Reshaping a nanobody against a DUF402 protein

A glutamate on a loop stands out at this site, an acidic side chain amid aromatic rings, methionines and small polar residues. It belongs to our target, a DUF402 domain-containing protein from Nocardioides. Every structure here, and every change in binding, is computed from modelled interfaces rather than measured.

The target sequence: MSRRSAMMMEPGTRMTLMCYTDTHGYGWQHVDLFVHDASGHELDWVHWEVSGDGPEIADRVTSRVEPSLRRTSEWRHAVSASGMDYWTADASWEDA

The starting nanobody: EVQLVESGGGLVQAGGSLRLSCVASGINVSLYFVAWYRQPPGNERDWVATIFHDYIDYADSVKGRFTVSRDNAKNTLYLQMNSLEPEDTATYYCWDELRRIWGQGTLVTVSS

A model of the two together, with the target as the first chain:
Amino acid sequence: MSRRSAMMMEPGTRMTLMCYTDTHGYGWQHVDLFVHDASGHELDWVHWEVSGDGPEIADRVTSRVEPSLRRTSEWRHAVSASGMDYWTADASWEDA
Amino acid sequence: EVQLVESGGGLVQAGGSLRLSCVASGINVSLYFVAWYRQPPGNERDWVATIFHDYIDYADSVKGRFTVSRDNAKNTLYLQMNSLEPEDTATYYCWDELRRIWGQGTLVTVSS
């Protein structure tokens, strides 16, 4: 509700959640939400802090901070060559 | 539609240098989470380097020789390749992780 009413979305908007393990101490203890239009142009980029690493904490904090936001895919895991774990997932606003 | 286009590939002698570009088409296109991959002839695509926020990560095989940079005003990612070796011969692709789009590739051939 809080961000949803200020950020009403056009059809075809794509939202992507991203979270991390802060393996190298970079201070990446946050969840990112990236918002693009149907053509791939950037509309918004917001984030909120989390108390720890990984998808379980990301989901828990996100449900508290943005209760109307739904993760709509499984978390997709990847590991960088330097050993940083990160995850991405699709998201959408819950239908009113 | 946002598209990625690589350029700057060509033939170079071992020990030489090349600078590749990956240009994103459109307005309001930030290259936030983007990687370079390469595909040697007859082989799978291999990860080369990633830029994410202000952090850059490289495959061990290219560390110290390759440098990634980004110019957000031009929607362009660069790969500076120095001290090239024949083993660097490949088609180089950029990949936008958030938009999940590949560029079309640019061929680099390093002769001995």

Numbering is sequential along each chain, with no antibody scheme. Each step makes replacements in the working design, the best so far. Replaced residues are always the binder's, and the partners they touch are the target's.

We begin with F33I and Y55K. Phe33 in CDR1 rests on the target's Met18 and Tyr86, while Tyr55 in CDR2 lies against Tyr26 and Trp28, hydrogen bonding to the Tyr26 backbone. Do these replacements leave the target more firmly bound?

Result: no, about as firmly, by prediction, so neither is kept. Ile33 retains the old partners and adds Met84. Lys55 trades the aromatic contacts for His24 and a salt bridge with Asp22. Gains and losses may cancel.

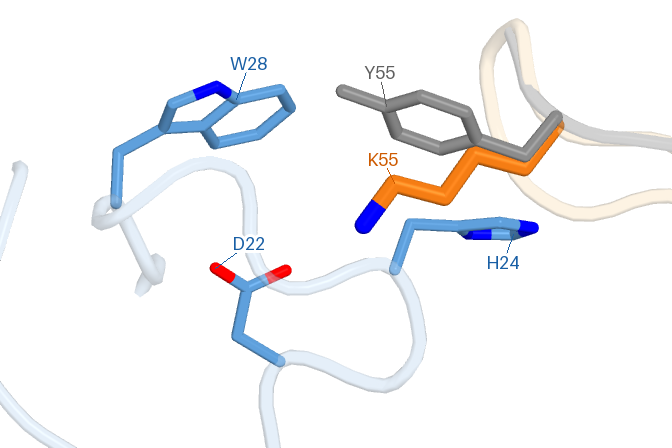
Y55K near the target's Asp22, His24 and Trp28, with the old binder overlaid on the new pose, the old side chain gray, the new orange and target residues blue. These views use one predicted model apiece and draw its polar contacts as dashes; the discussion ignores those that don't recur across predictions.

His53 in CDR2 touches the target's Trp45, and Arg99 in CDR3 hydrogen bonds to the Gly40 backbone. How would H53K with R99W change the interaction?

Result: it is predicted to weaken. The model cannot place this variant reliably, so contacts offer no explanation.

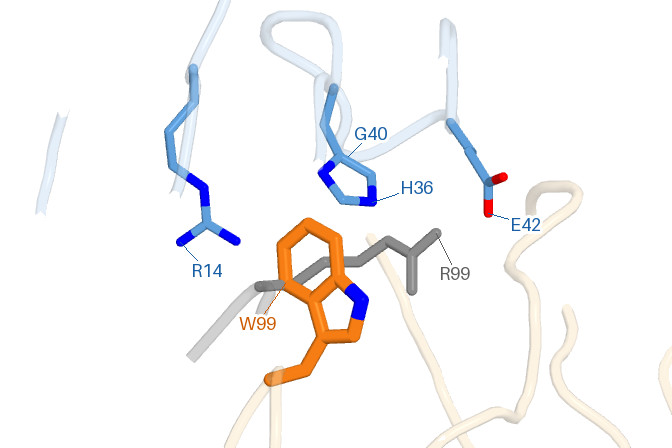
R99W with the target's Arg14, His36, Gly40 and Glu42.

Next, F33I is paired with D57A. Phe33 still meets Met18 and Tyr86, and Asp57 in CDR2 sits against Ser82. Is this bad news for binding?

Result: no, very good news: predicted binding rises greatly, and both enter the working design. The nanobody shifts. Ile33 lies on Met84 and Tyr86, Ala57 only grazes Ser82, the binder's Leu31 gains Trp45, and CDR1 rearranges its hydrogen bonds to Glu42. Smaller side chains may permit a better seating, though neither replacement is tested alone.

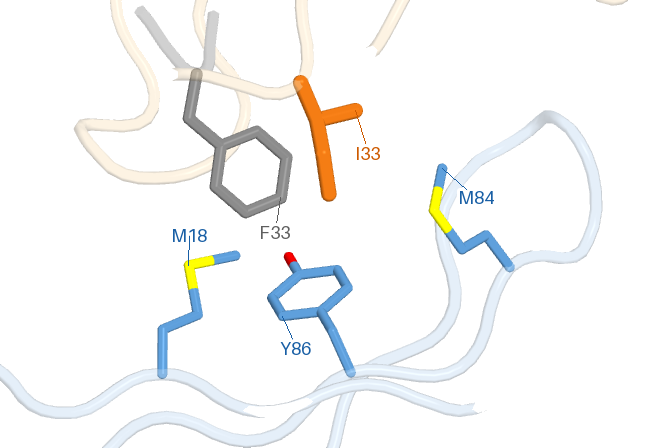
F33I with the target's Met18, Met84 and Tyr86.

Ile27 in CDR1 brushes Gly40 and Glu42, and Arg99 keeps its bond to Gly40. Do I27Y and R99Q tend to improve binding or spoil it?

Result: they tend to spoil it in the model. Tyr27 scarcely reaches Glu42, and Gln99 preserves the backbone bond. The binder's Glu97 and Arg100 lose contacts with the target's Tyr86, a possible cause.

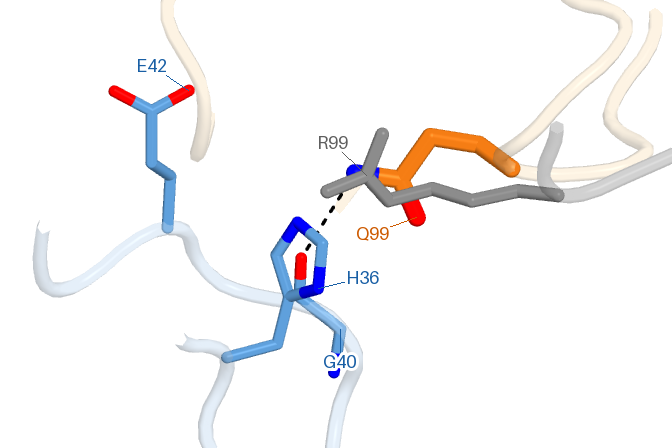
R99Q with the target's His36, Gly40 and Glu42.

Tyr32 in CDR1 leans on Phe34 and hydrogen bonds to Glu42. Tyr55 now nestles among the target's His24, Tyr26, Trp28, Ser82 and Met84, bonding to Ser82's side chain and backbone. Would ordering Y32V with Y55K give us a better binder?

Result: no, a far worse one is predicted, with no dependable placement. Each replacement removes a ring and a hydroxyl, so either could be responsible.

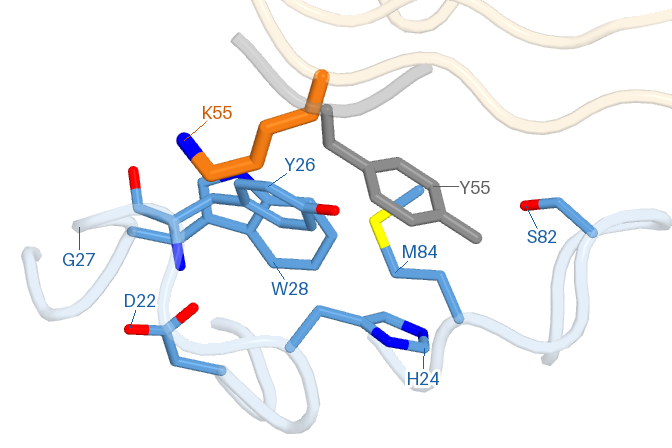
Y55K overlaid on the earlier design's pose, near the target's Tyr26, Trp28, Ser82 and Met84.

Consider L31K and Y32D in CDR1, where Leu31 contacts Phe34 and Trp45, and Tyr32 spans Phe34 and Glu42. Is the target held more firmly?

Result: no, less firmly, as modelled. Lys31 keeps only Trp45, and Asp32 brings a negative charge close to Glu42. Repulsion and the lost cover over Phe34 plausibly both contribute.

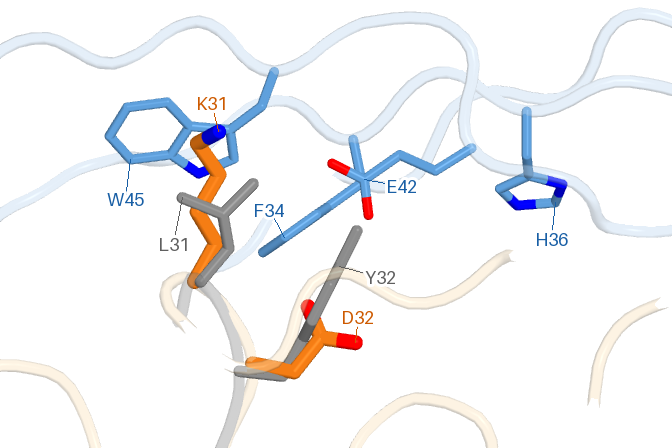
L31K and Y32D with the target's Phe34, His36, Glu42 and Trp45.

Leu31 has the same aromatic partners, and Thr50 in CDR2 touches Ser82. What would L31I with T50L do to the interaction?

Result: they are expected to weaken it. Ile31 keeps both partners, but Leu50 only skims Ser80, Ala81 and Ser82. The binder's Tyr32 loses its bond to Glu42, and Tyr55 its bond to the Ser82 backbone. Even conservative-looking changes can apparently disturb polar contacts elsewhere.

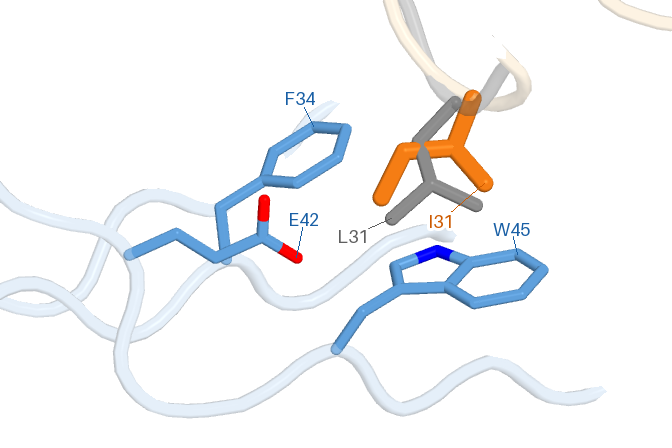
L31I with the target's Phe34, Glu42 and Trp45.

Now take Y32W alone, at the tyrosine that links Phe34 and Glu42. Is a larger ring bad news?

Result: yes, predicted binding suffers badly, and no trustworthy complex emerges. Tryptophan is bulkier and lacks the hydroxyl. Together with the valine and aspartate variants, this suggests the spot needs tyrosine's particular shape and hydrogen bonding.

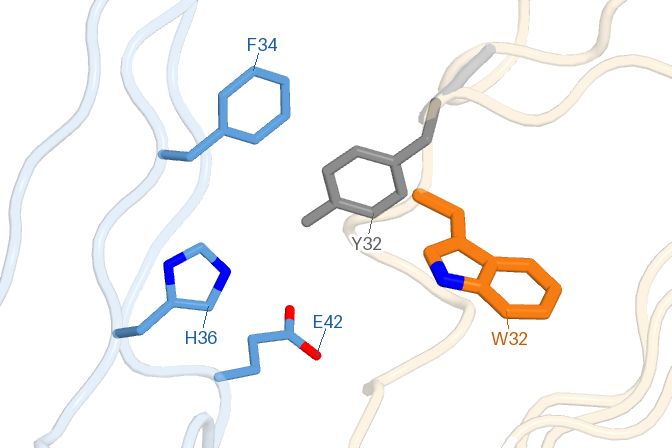
Y32W with the target's Phe34, His36 and Glu42.

Y55K also gets a step to itself, replacing the ring held among Tyr26, Trp28 and Met84 and bonded to Ser82. Does it improve binding or spoil it?

Result: it spoils predicted binding severely, leaving the placement uncertain. Lysine was tolerated alongside F33I in the first step, but the shift has since given Tyr55 more partners, and presumably more to lose.

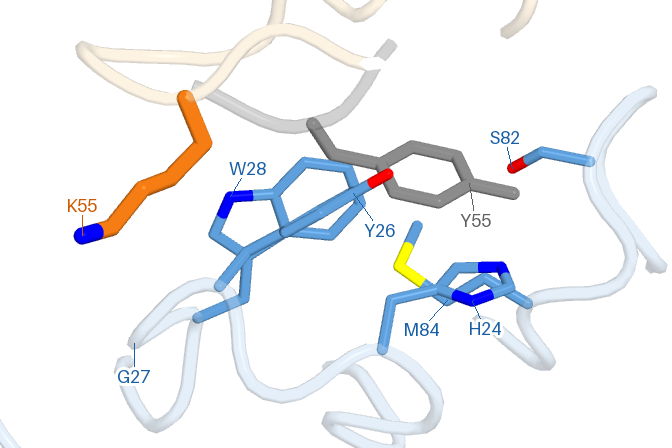
Y55K with the target's His24, Tyr26, Trp28, Ser82 and Met84.

His53 now only brushes Trp28 and His30. Glu97 in CDR3 contacts Ser80 and Tyr86, hydrogen bonding to the latter. Would H53V with E97M be a better binder to order?

Result: no, the prediction is far worse and gives no reliable arrangement. Methionine cannot reproduce the carboxylate's hydrogen bond, a likely cost, although H53V may share the blame.

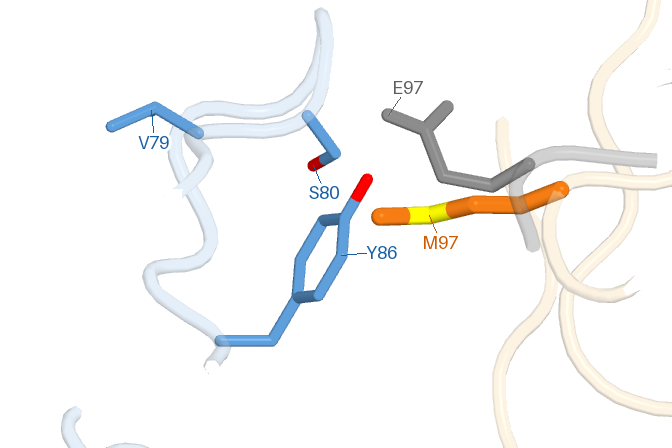
E97M overlaid on the earlier design's pose, near the target's Val79, Ser80 and Tyr86.

The binder's Asn28, in CDR1, bonds through its backbone to Glu42, and Arg99 still bonds to Gly40. Do N28R and R99L leave the target more firmly bound?

Result: yes, far more firmly by prediction, and both join the working design. Arg28 retains the backbone bond, lies along Glu42 and forms a salt bridge with it. Leu99 gives up Gly40 to rest on His36, which the binder's Tyr32 now hydrogen bonds. Charge pairing and nonpolar contact both look helpful, but their shares are unknown.

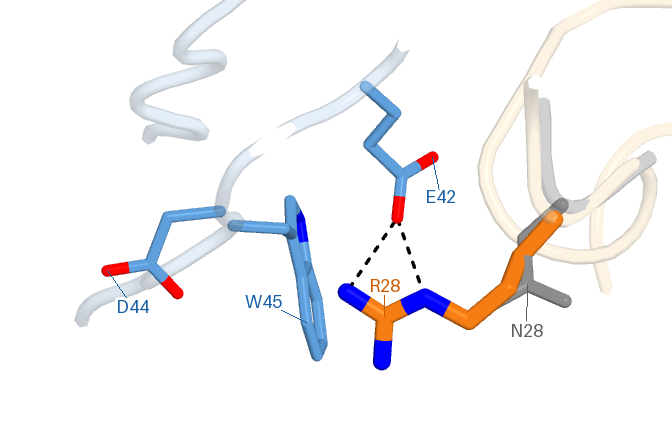
N28R with the target's Glu42, Asp44 and Trp45.

With Leu99 resting on the target's His36, how would L99E alter the interaction?

Result: the model says it would weaken. Glu99 keeps the contact, hydrogen bonds to His36 and forms a salt bridge with Arg14. Those additions do not explain a loss; perhaps stripping water from the carboxylate costs more than they repay.

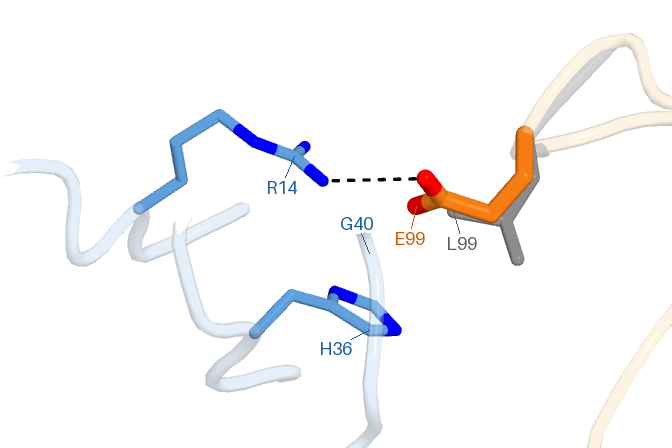
L99E with the target's Arg14, His36 and Gly40.

Gly26 in CDR1 makes a backbone-to-backbone hydrogen bond with Glu42. Is G26L bad news for binding?

Result: no, good news: predicted binding rises, and the working design takes it. Leu26 preserves the bond and settles against His41, which the binder's Val2 releases. The binder's Phe52 also gains the target's Tyr26. Leucine probably covers surface that glycine cannot.

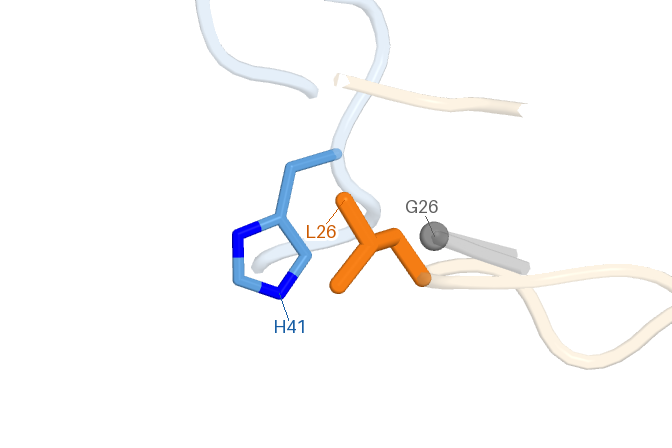
G26L with the target's His41.

Tyr55 currently engages the target's Tyr26, Ser82 and Met84, and Glu97 engages Ser80 and Tyr86. Do Y55G and E97D tend to help or harm?

Result: they harm predicted binding greatly, and the model finds no convincing fit. Glycine removes the whole side chain, while aspartate keeps the charge but may fall short of Tyr86. We cannot separate the effects.

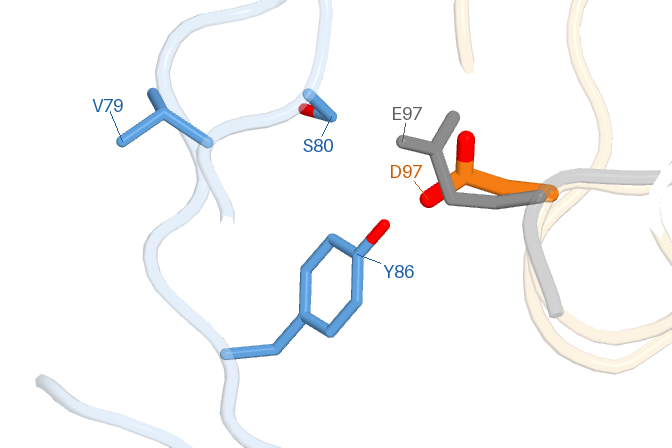
E97D overlaid on the earlier design's pose, near the target's Val79, Ser80 and Tyr86.

The binder's Arg28 pairs with Glu42 and now also touches Trp45, while Leu98 in CDR3 sits on Met18 and Phe34. Would ordering R28K with L98Q get us a better binder?

Result: no, a much worse one is expected. Lys28 keeps only the backbone bond, so a positive charge does not guarantee the salt bridge. Gln98 holds Met18 but loses Phe34, and its polar amide probably suits this oily patch poorly.

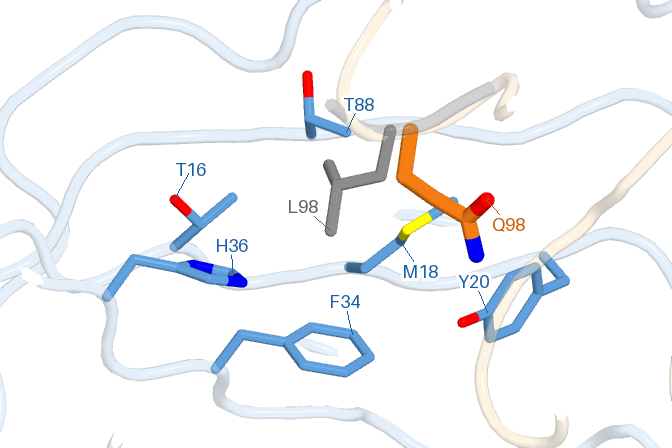
L98Q with the target's Met18, Tyr20, Phe34 and His36.

Try Y55K on the present working design, where Tyr55 bonds to Ser82 and touches the target's Tyr26 and Met84. Is the target bound more firmly?

Result: no, less firmly in the prediction. Lys55 barely reaches Thr23 and His24, and the binder's Phe52 and Leu98 lose Tyr26 and Met18 respectively. Lysine seems unable to do tyrosine's job in this seating.

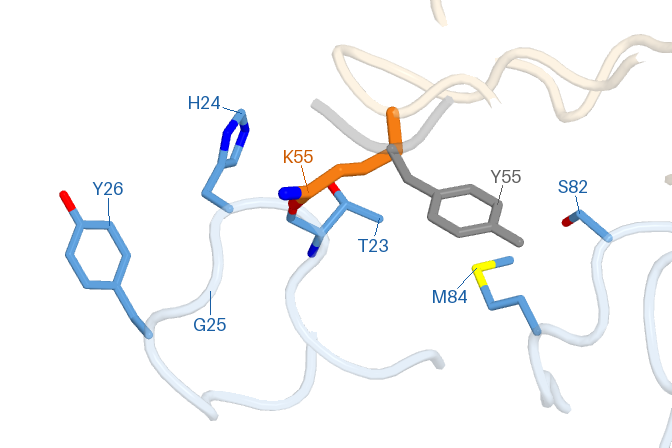
Y55K with the target's Thr23, His24, Tyr26, Ser82 and Met84.

Leu26 touches His41 and bonds to the Glu42 backbone, and Leu98 contacts Met18 and Phe34. How would L26G with L98F change the interaction?

Result: it is predicted to weaken. Gly26 keeps the bond but hands His41 back to the binder's Val2. Phe98 spreads onto Thr16, His36 and Thr88 as well, evidently without making up for the reversal of G26L. Its own effect remains unknown.

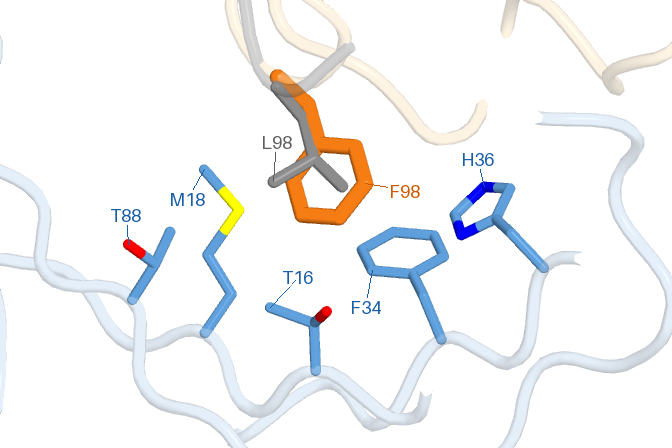
L98F with the target's Thr16, Met18, Phe34, His36 and Thr88.

The best design overall carries G26L, N28R, F33I, D57A and R99L. It is predicted to bind far better than the start, with a confidently modelled interface.

Its sequence: EVQLVESGGGLVQAGGSLRLSCVASLIRVSLYIVAWYRQPPGNERDWVATIFHDYIAYADSVKGRFTVSRDNAKNTLYLQMNSLEPEDTATYYCWDELLRIWGQGTLVTVSS

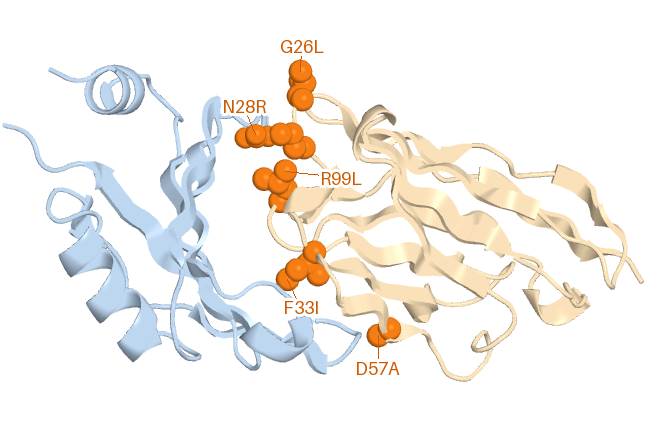
The whole final complex, target pale blue and binder pale orange, with side chains that differ from the start as orange spheres.

So what does this target want? Around its Glu42, the predictions favor backbone hydrogen bonds from CDR1, arginine at binder position 28 and tyrosine at 32, with leucine at 26 covering His41. Over its Met18, Phe34, His36 and Trp45, they favor leucines at binder positions 31, 98 and 99. Toward its Tyr26, Ser82, Met84 and Tyr86, they favor the binder's Phe52, Tyr55 and Glu97, with the smaller Ile33 and Ala57 supported as a pair.

The predictions argue against replacing Tyr32 or Tyr55 in this seating, and against glutamate at 99. More tentatively, since these changes came in pairs, they discourage an acid facing Glu42, polar side chains at 31 or 98, lysine at 28, and shortening or neutralizing Glu97.